User: The target is a BFN domain-containing protein: MLHKVDILGLALDQDSKTPILVLKTVDTQETIPIWIGLLEATAIASALQEVHFERPMTHDLFKNFIAMMHVDVERIEVCDLKENTFYARIYFASGDNEFSIDARPSDAVAMAVRFSAPVFVDEKVIAALKPDGGARTYEVKDKSEEGKKWAEYLASLSPDDFGKYKV

The starting nanobody, numbered sequentially rather than by an antibody scheme, is: QVQLVESGGGLVQPGGSLRLSCAASRSSRRIVDMGWYRQAPGKERESVASHLSGGRIDYADSVKGRFTISRDNAKNTVYLQMNSLKPEDTAVYYCTTILRGNSDPSWGQGTQVTVSS

Backbone model:
């Protein structure tokens, strides 16, 4: 059973300095934390805050290509959790044709935000986060405050802060 | 903004059948998911069945093999065929949709299903 989720935001694991993507089921109000990379968090945060860079970043370039091909993103599904690895799929539509590709949840969500596509999580992913079946086990810090910190950090960056590459 | 109109609820004896239908008004946004939730008195609302674009169908374990969801995309209508009804199926059944570009589900007003002898 798939559950529709809201993207609550991004948080920072203070110990590892690893970004956390926070999802919440609309129907059951369950919180789903997904540890992701810094660059992936940047891609999500920039889309959520509508931050526009002078040059298209990778996810913006992908969006531009998909749009040029007259393809839409229908939805994404966070579909599995195996050996501490989250799996996702991006579902596309082109006219009467539908297809999907495997993706990291971070990249799938980055595209979902850019296309305003709904995000779903499979119940088996939620169950895997609760091995004892209790209504607990993990606690994610207040994501609204960490999300604001991420947004402020990204808003303070210039192209030089991402390195001086010829890309 | 989609309006959802449910119909087909009522009173039925145990072992009976009902067919619910839900018509969605036209929208400029594409419908990604159409489905059914139910809420029994004193219980939390639960997902019953969903029909996603691309043909994926999900059922709650409690209704598998008894309920069948179907979707008519041309009419923006979803159906729930409920067979072998049990007293525990007594609930208000809500039609839901998820539109492309909207994170919140749209809800119908609900239709009462009562399974009682």
């Amino acid at each position: 059973m798939l559950h529709k989720v809201d993207i609550l935001g991004l948080a920072l694991d203070q110990d590892s300095k690893t970004p956390i993507l926070v999802l919440k089921t609309v129907d059951t109000q369950e919180t789903i934390p997904i540890w992701i990379g810094l660059l992936e968090a940047t891609a999500i945060a920039s889309a959520l805050q509508e931050v526009h860079f002078e040059r298209p970043m990778t996810h913006d370039l992908f969006k531009n290509f998909i749009a040029m091909m007259h393809v839409d993103v229908e939805r994404i599904e966070v579909c599995d959790l195996k050996e501490n690895t989250f799996y996702a799929r991006i579902y596309f539509a082109s006219g009467d044709n539908e297809f999907s590709i495997d993706a990291r949840p971070s990249d799938a969500v980055a595209m979902a935000v850019r296309f305003s596509a709904p995000v779903f999580v499979d119940e088996k992913v939620i169950a895997a986060l609760k091995p004892d079946g209790g209504a607990r086990t993990y606690e994610v810090k207040d994501k609204s405050e960490e999300g604001k910190k991420w947004a402020e950090y990204l808003a303070s960056l210039s192209p030089d802060d991402f390195g001086k590459y010829k890309v | 903004q989609v309006q959802l109109v449910e119909s087909g609820g009522g009173l039925v004896q145990p072992g009976g059948s009902l067919r619910l239908s839900c018509a969605a008004s036209r929208s400029s946004r594409r419908i990604v998911d159409m489905g059914w939730y139910r809420q029994a008195p004193g219980k939390e609302r639960e997902s019953v069945a969903s029909h996603l674009s691309g043909g994926r169908i999900d059922y709650a374990d409690s209704v598998k093999g008894r309920f069948t969801i179907s979707r008519d995309n041309a009419k923006n209508t979803v159906y729930l065929q409920m067979n072998s009804l049990k007293p525990e199926d007594t609930a208000v059944y809500y039609c839901t949709t998820i539109l492309r570009g909207n994170s919140d589900p749209s809800w119908g007003q609900g239709t009462q299903v009562t399974v009682s002898s």

All structures and binding effects discussed here are computed, not measured. What does S53D do in the binder?

Model: S53D is predicted to bind more weakly. In CDR2, S53 hydrogen-bonds to target E74 and R75, whereas the aspartate design cannot be placed reliably. A negative charge beside E74 may be the problem. The starting design remains the template, the best design so far.

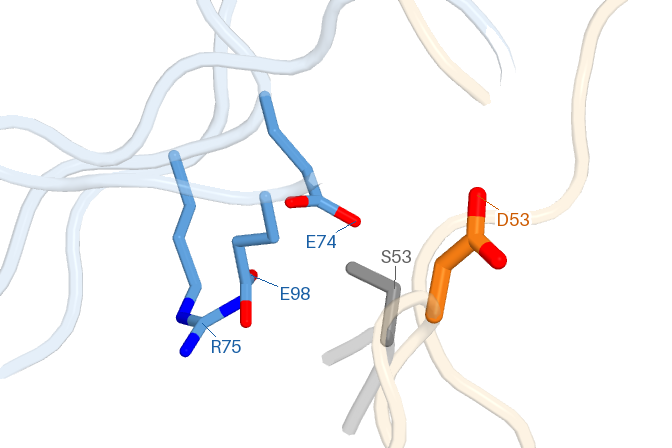
S53D is shown with the old side chain in gray, the new one in orange, and target E74, R75 and E98 in blue. These views use one predicted model apiece and draw its polar contacts as dashes; a bond that most other predictions lack is treated as absent in the text.

User: What about S103P in CDR3?

Model: Predicted binding is stronger. Proline keeps the serine's backbone hydrogen bond to target K4 and adds contact with target S116 and P118, so its ring may both fill space and steady the loop. Elsewhere, binder R100 gains a salt bridge to target E74, while binder V32 and Y37 lose some contacts. S103P joins the template.

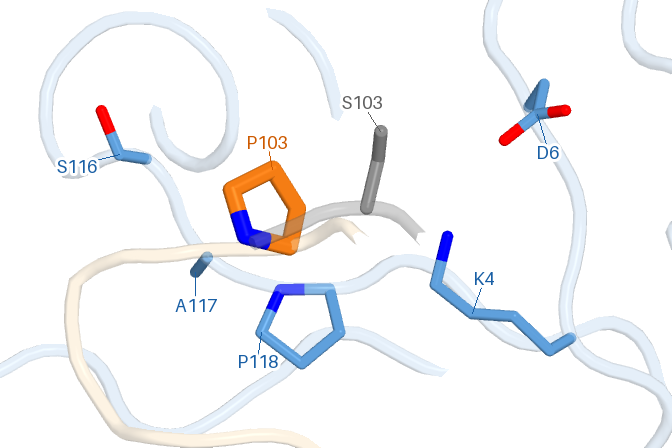
S103P is shown with target K4, D6, S116, A117 and P118.

User: And P105Y, in the same loop?

Model: It comes out ahead in the prediction and is carried forward. P105 only grazes target K4, but tyrosine rests against both K4 and target V26. An aromatic ring plausibly suits the long hydrocarbon stem of lysine, outweighing the contact that binder P103 loses with target P118.

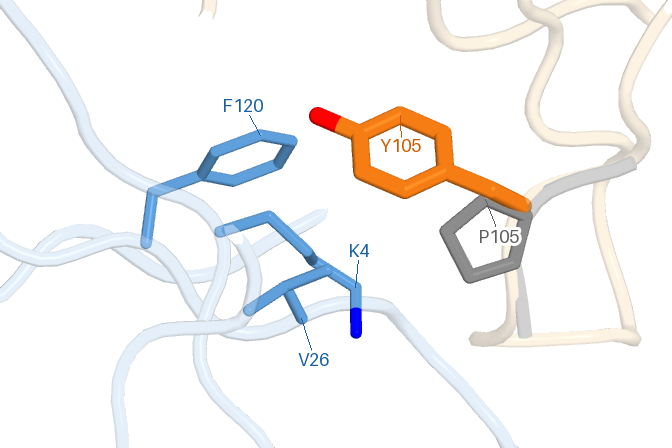
P105Y appears beside target K4, V26 and F120.

User: How does L52F/R100T fare?

Model: This design is predicted to bind more tightly and becomes the template. In CDR2, F52 keeps leucine's contacts with target R75 and F120 and also reaches target L2. In CDR3, T100 lies against target E74, giving up arginine's salt bridges to it and to target D72. Binder R30 now pairs with D72 instead, while binder Y105 loses target V26. Fuller hydrophobic packing and the rearranged charge pairing could each help, but neither substitution can be credited alone.

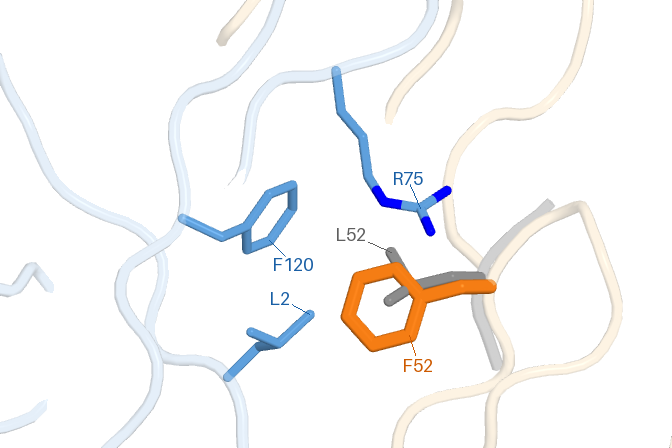
L52F is shown among target L2, R75 and F120.

User: What happens with F52W?

Model: The substitution is computed to be unfavorable, so F52 stays. Tryptophan meets the same target residues, L2, R75 and F120, so the contacts do not explain the loss. Its larger ring may simply fit less comfortably.

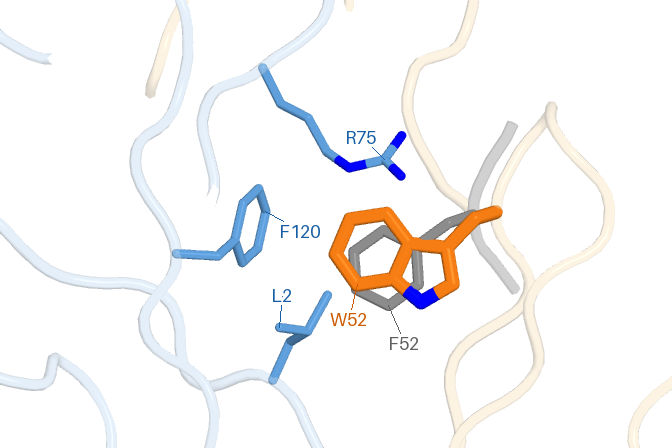
F52W is shown against target L2, R75 and F120.

User: What does S53T do?

Model: Predicted binding is about the same, and the template keeps serine. Threonine only brushes target E74, without serine's hydrogen bonds to E74 and R75, and binder G54 loses its backbone hydrogen bond to target E98. Binder V32 gains contact with target P118. Either that compensates, or those hydrogen bonds contribute less than they appear to.

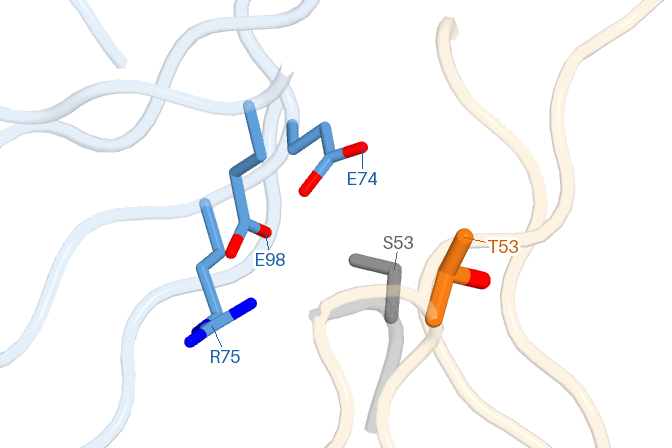
S53T appears with target E74, R75 and E98.

User: And S53F/R56N?

Model: The pair is predicted to bind far more weakly and is dropped. F53 exchanges serine's hydrogen bonds for packing against target E74, A93, D96 and E98. R56 lies against target L2 and forms salt bridges with target E77 and D122, whereas N56 makes only glancing contact with target R75. A hydrophobic ring among acidic residues and the missing salt bridges are both plausible costs, though their shares cannot be separated.

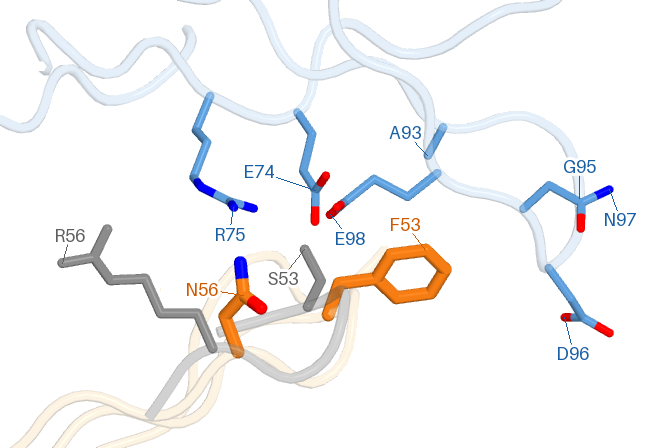
S53F/R56N is shown with target E74, R75, A93, G95, D96, N97 and E98.

User: What is the result for Y105D?

Model: It comes out far behind in the prediction, so Y105 stays. Tyrosine lies along target K4, but the aspartate design has no dependable modelled placement from which to read contacts. An acid might seem a natural partner for lysine, yet the result suggests that this position needs packing surface more than an opposite charge.

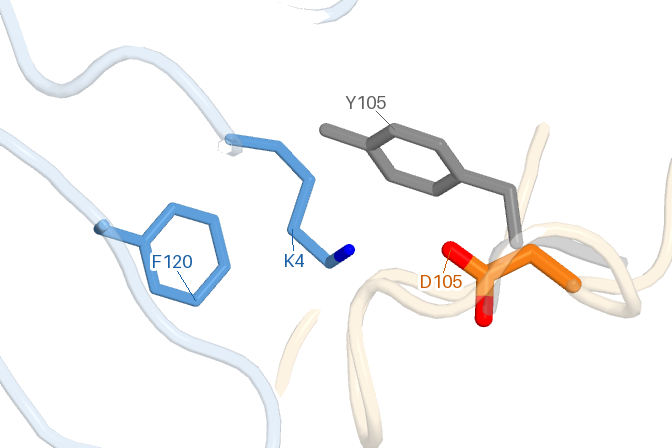
Y105D is laid onto the earlier design's pose, beside target K4 and F120.

User: How about P103L?

Model: Predicted binding is weaker, and proline is retained. Leucine preserves the backbone hydrogen bond to target K4 and the contact with target S116. However, neighboring binder N102 loses its backbone-to-backbone hydrogen bond with S116. Proline may hold the loop in a shape that supports this bond, and added packing by binder V32 and I98 apparently does not make up the difference.

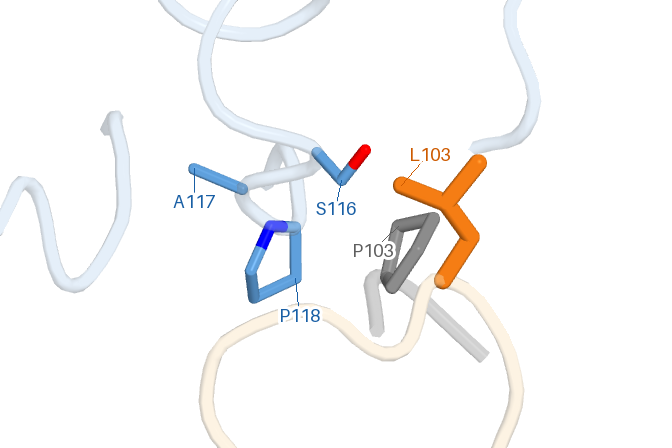
P103L is shown next to target S116, A117 and P118.

User: What does Y105F change?

Model: The prediction is essentially unchanged, and the template keeps tyrosine. Phenylalanine sits against target K4 as tyrosine does. Taken with the proline and aspartate designs, this suggests that the aromatic ring matters and the hydroxyl adds little.

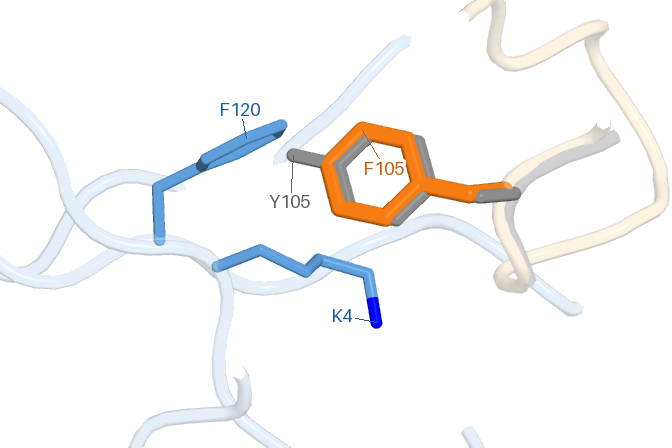
Y105F appears beside target K4 and F120.

User: What about D58N in CDR2?

Model: D58N is computed to be unfavorable and is not kept. D58 touches target M1 and hydrogen-bonds to the backbone of target L2. Asparagine touches both residues but lacks that bond, and binder V32 loses contact with target R75. Either loss might contribute, although this design alone cannot establish a cause.

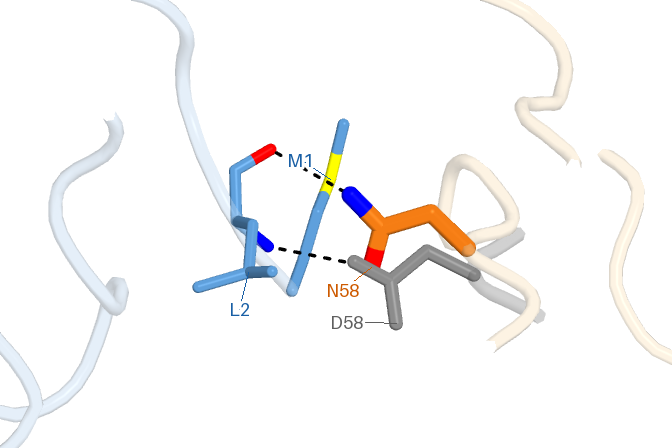
D58N is shown with target M1 and L2.

User: And the combination D58N/G101N?

Model: It is predicted to bind more weakly than the template, which stays as it is. Here N58 does keep the hydrogen bond to target L2, so losing that bond cannot explain both asparagine designs. N101, like glycine, only skims target F115 and S116. Binder V32 again loses target R75, and binder R30 loses its salt bridge to target D72, so the cost may arise away from the substituted positions.

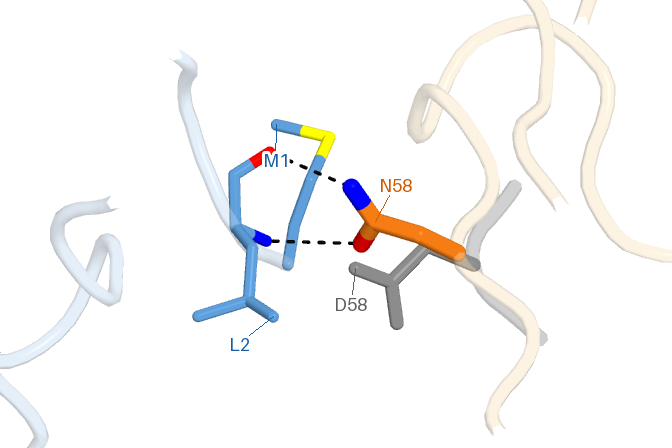
D58N, from the D58N/G101N design, is shown with target M1 and L2.

User: How does R30L/N102L compare?

Model: Predicted binding is much weaker, and neither substitution is kept. In CDR1, R30 forms a salt bridge with target D72, lies against target E74 and A93, and hydrogen-bonds to the backbone of target G95. L30 scarcely reaches D72 and A93. In CDR3, L102 retains only faint contact with target S116 in place of the backbone hydrogen bond. Losing these polar anchors probably explains the drop, but neither substitution is isolated.

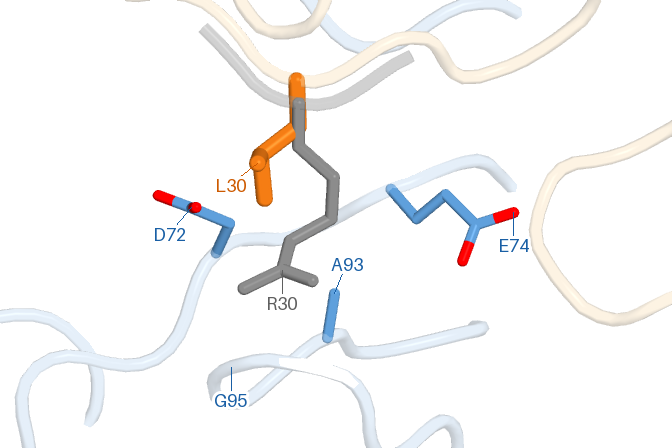
R30L is shown with target D72, E74, A93 and G95.

User: What happens with D58Q?

Model: It comes out about level in the prediction, so D58 stays. Glutamine keeps the contact with target M1 and the hydrogen bond to the backbone of target L2, and also rests against L2. A negative charge therefore seems unnecessary here. The local contacts do not clearly explain why glutamine is tolerated and asparagine is not.

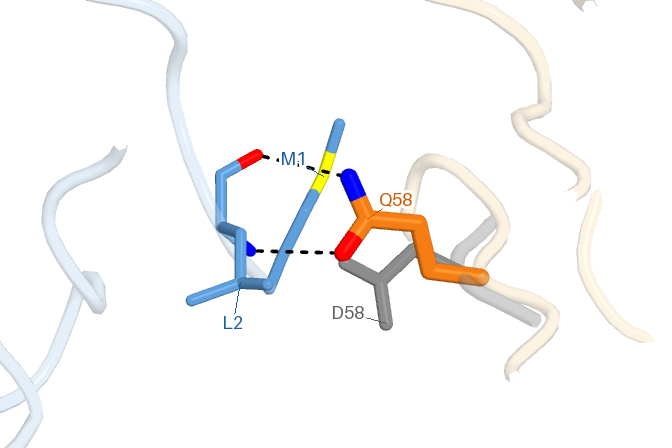
D58Q appears beside target M1 and L2.

User: And F52I/I98L?

Model: This design comes out behind in the prediction, leaving the template unchanged. I52 keeps target L2 and R75 but loses target F120, while L98 adds F120 to isoleucine's contacts with target K4 and P118. Binder V32, Y37 and Y105 gain packing, but binder R56 loses its salt bridge to target E77. That bridge and the aromatic contact at position 52 may be worth more than the gains, though the two substitutions' effects cannot be separated.

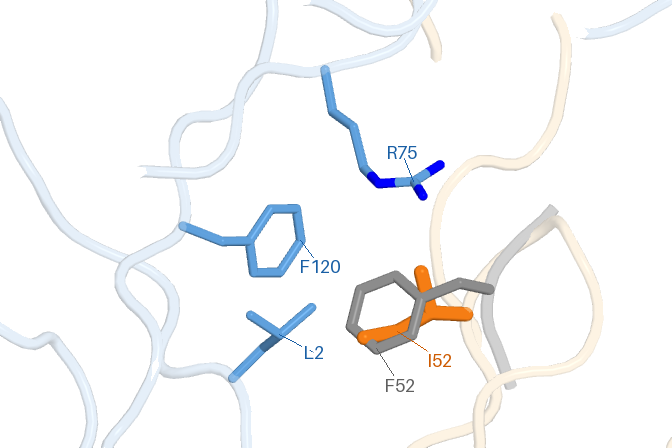
F52I is shown among target L2, R75 and F120.

User: Which design is best overall?

Model: The template carrying L52F/R100T/S103P/P105Y is predicted to bind far more tightly than the starting nanobody, and its interface is modelled with confidence. Its sequence is: QVQLVESGGGLVQPGGSLRLSCAASRSSRRIVDMGWYRQAPGKERESVASHFSGGRIDYADSVKGRFTISRDNAKNTVYLQMNSLKPEDTAVYYCTTILTGNPDYSWGQGTQVTVSS

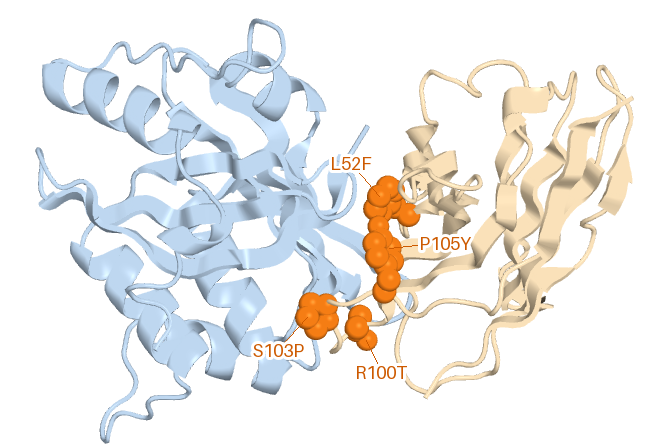
The whole final complex is shown with the target in pale blue, the binder in pale orange, and side chains that differ from the start as orange spheres.

User: What does this target want from a binder?

Model: The predictions favor aromatic packing supported by polar anchors. At binder position 52, they favor phenylalanine against target L2, R75 and F120, and at 105, tyrosine or phenylalanine along target K4. Proline is preferred at 103, probably because it supports the backbone bond between binder N102 and target S116.

Arginines at binder positions 30 and 56 appear to suit the target's acidic residues, D72 for the first and E77 and D122 for the second, although that evidence comes from paired substitutions. Position 53 accepts a small, neutral serine or threonine, and position 58 accepts aspartate or glutamine facing the backbone of target L2.

The predictions disfavor aspartate at 53 or 105, tryptophan at 52, leucine at 103 and asparagine at 58, as well as the combinations that remove R30, R56 or F52.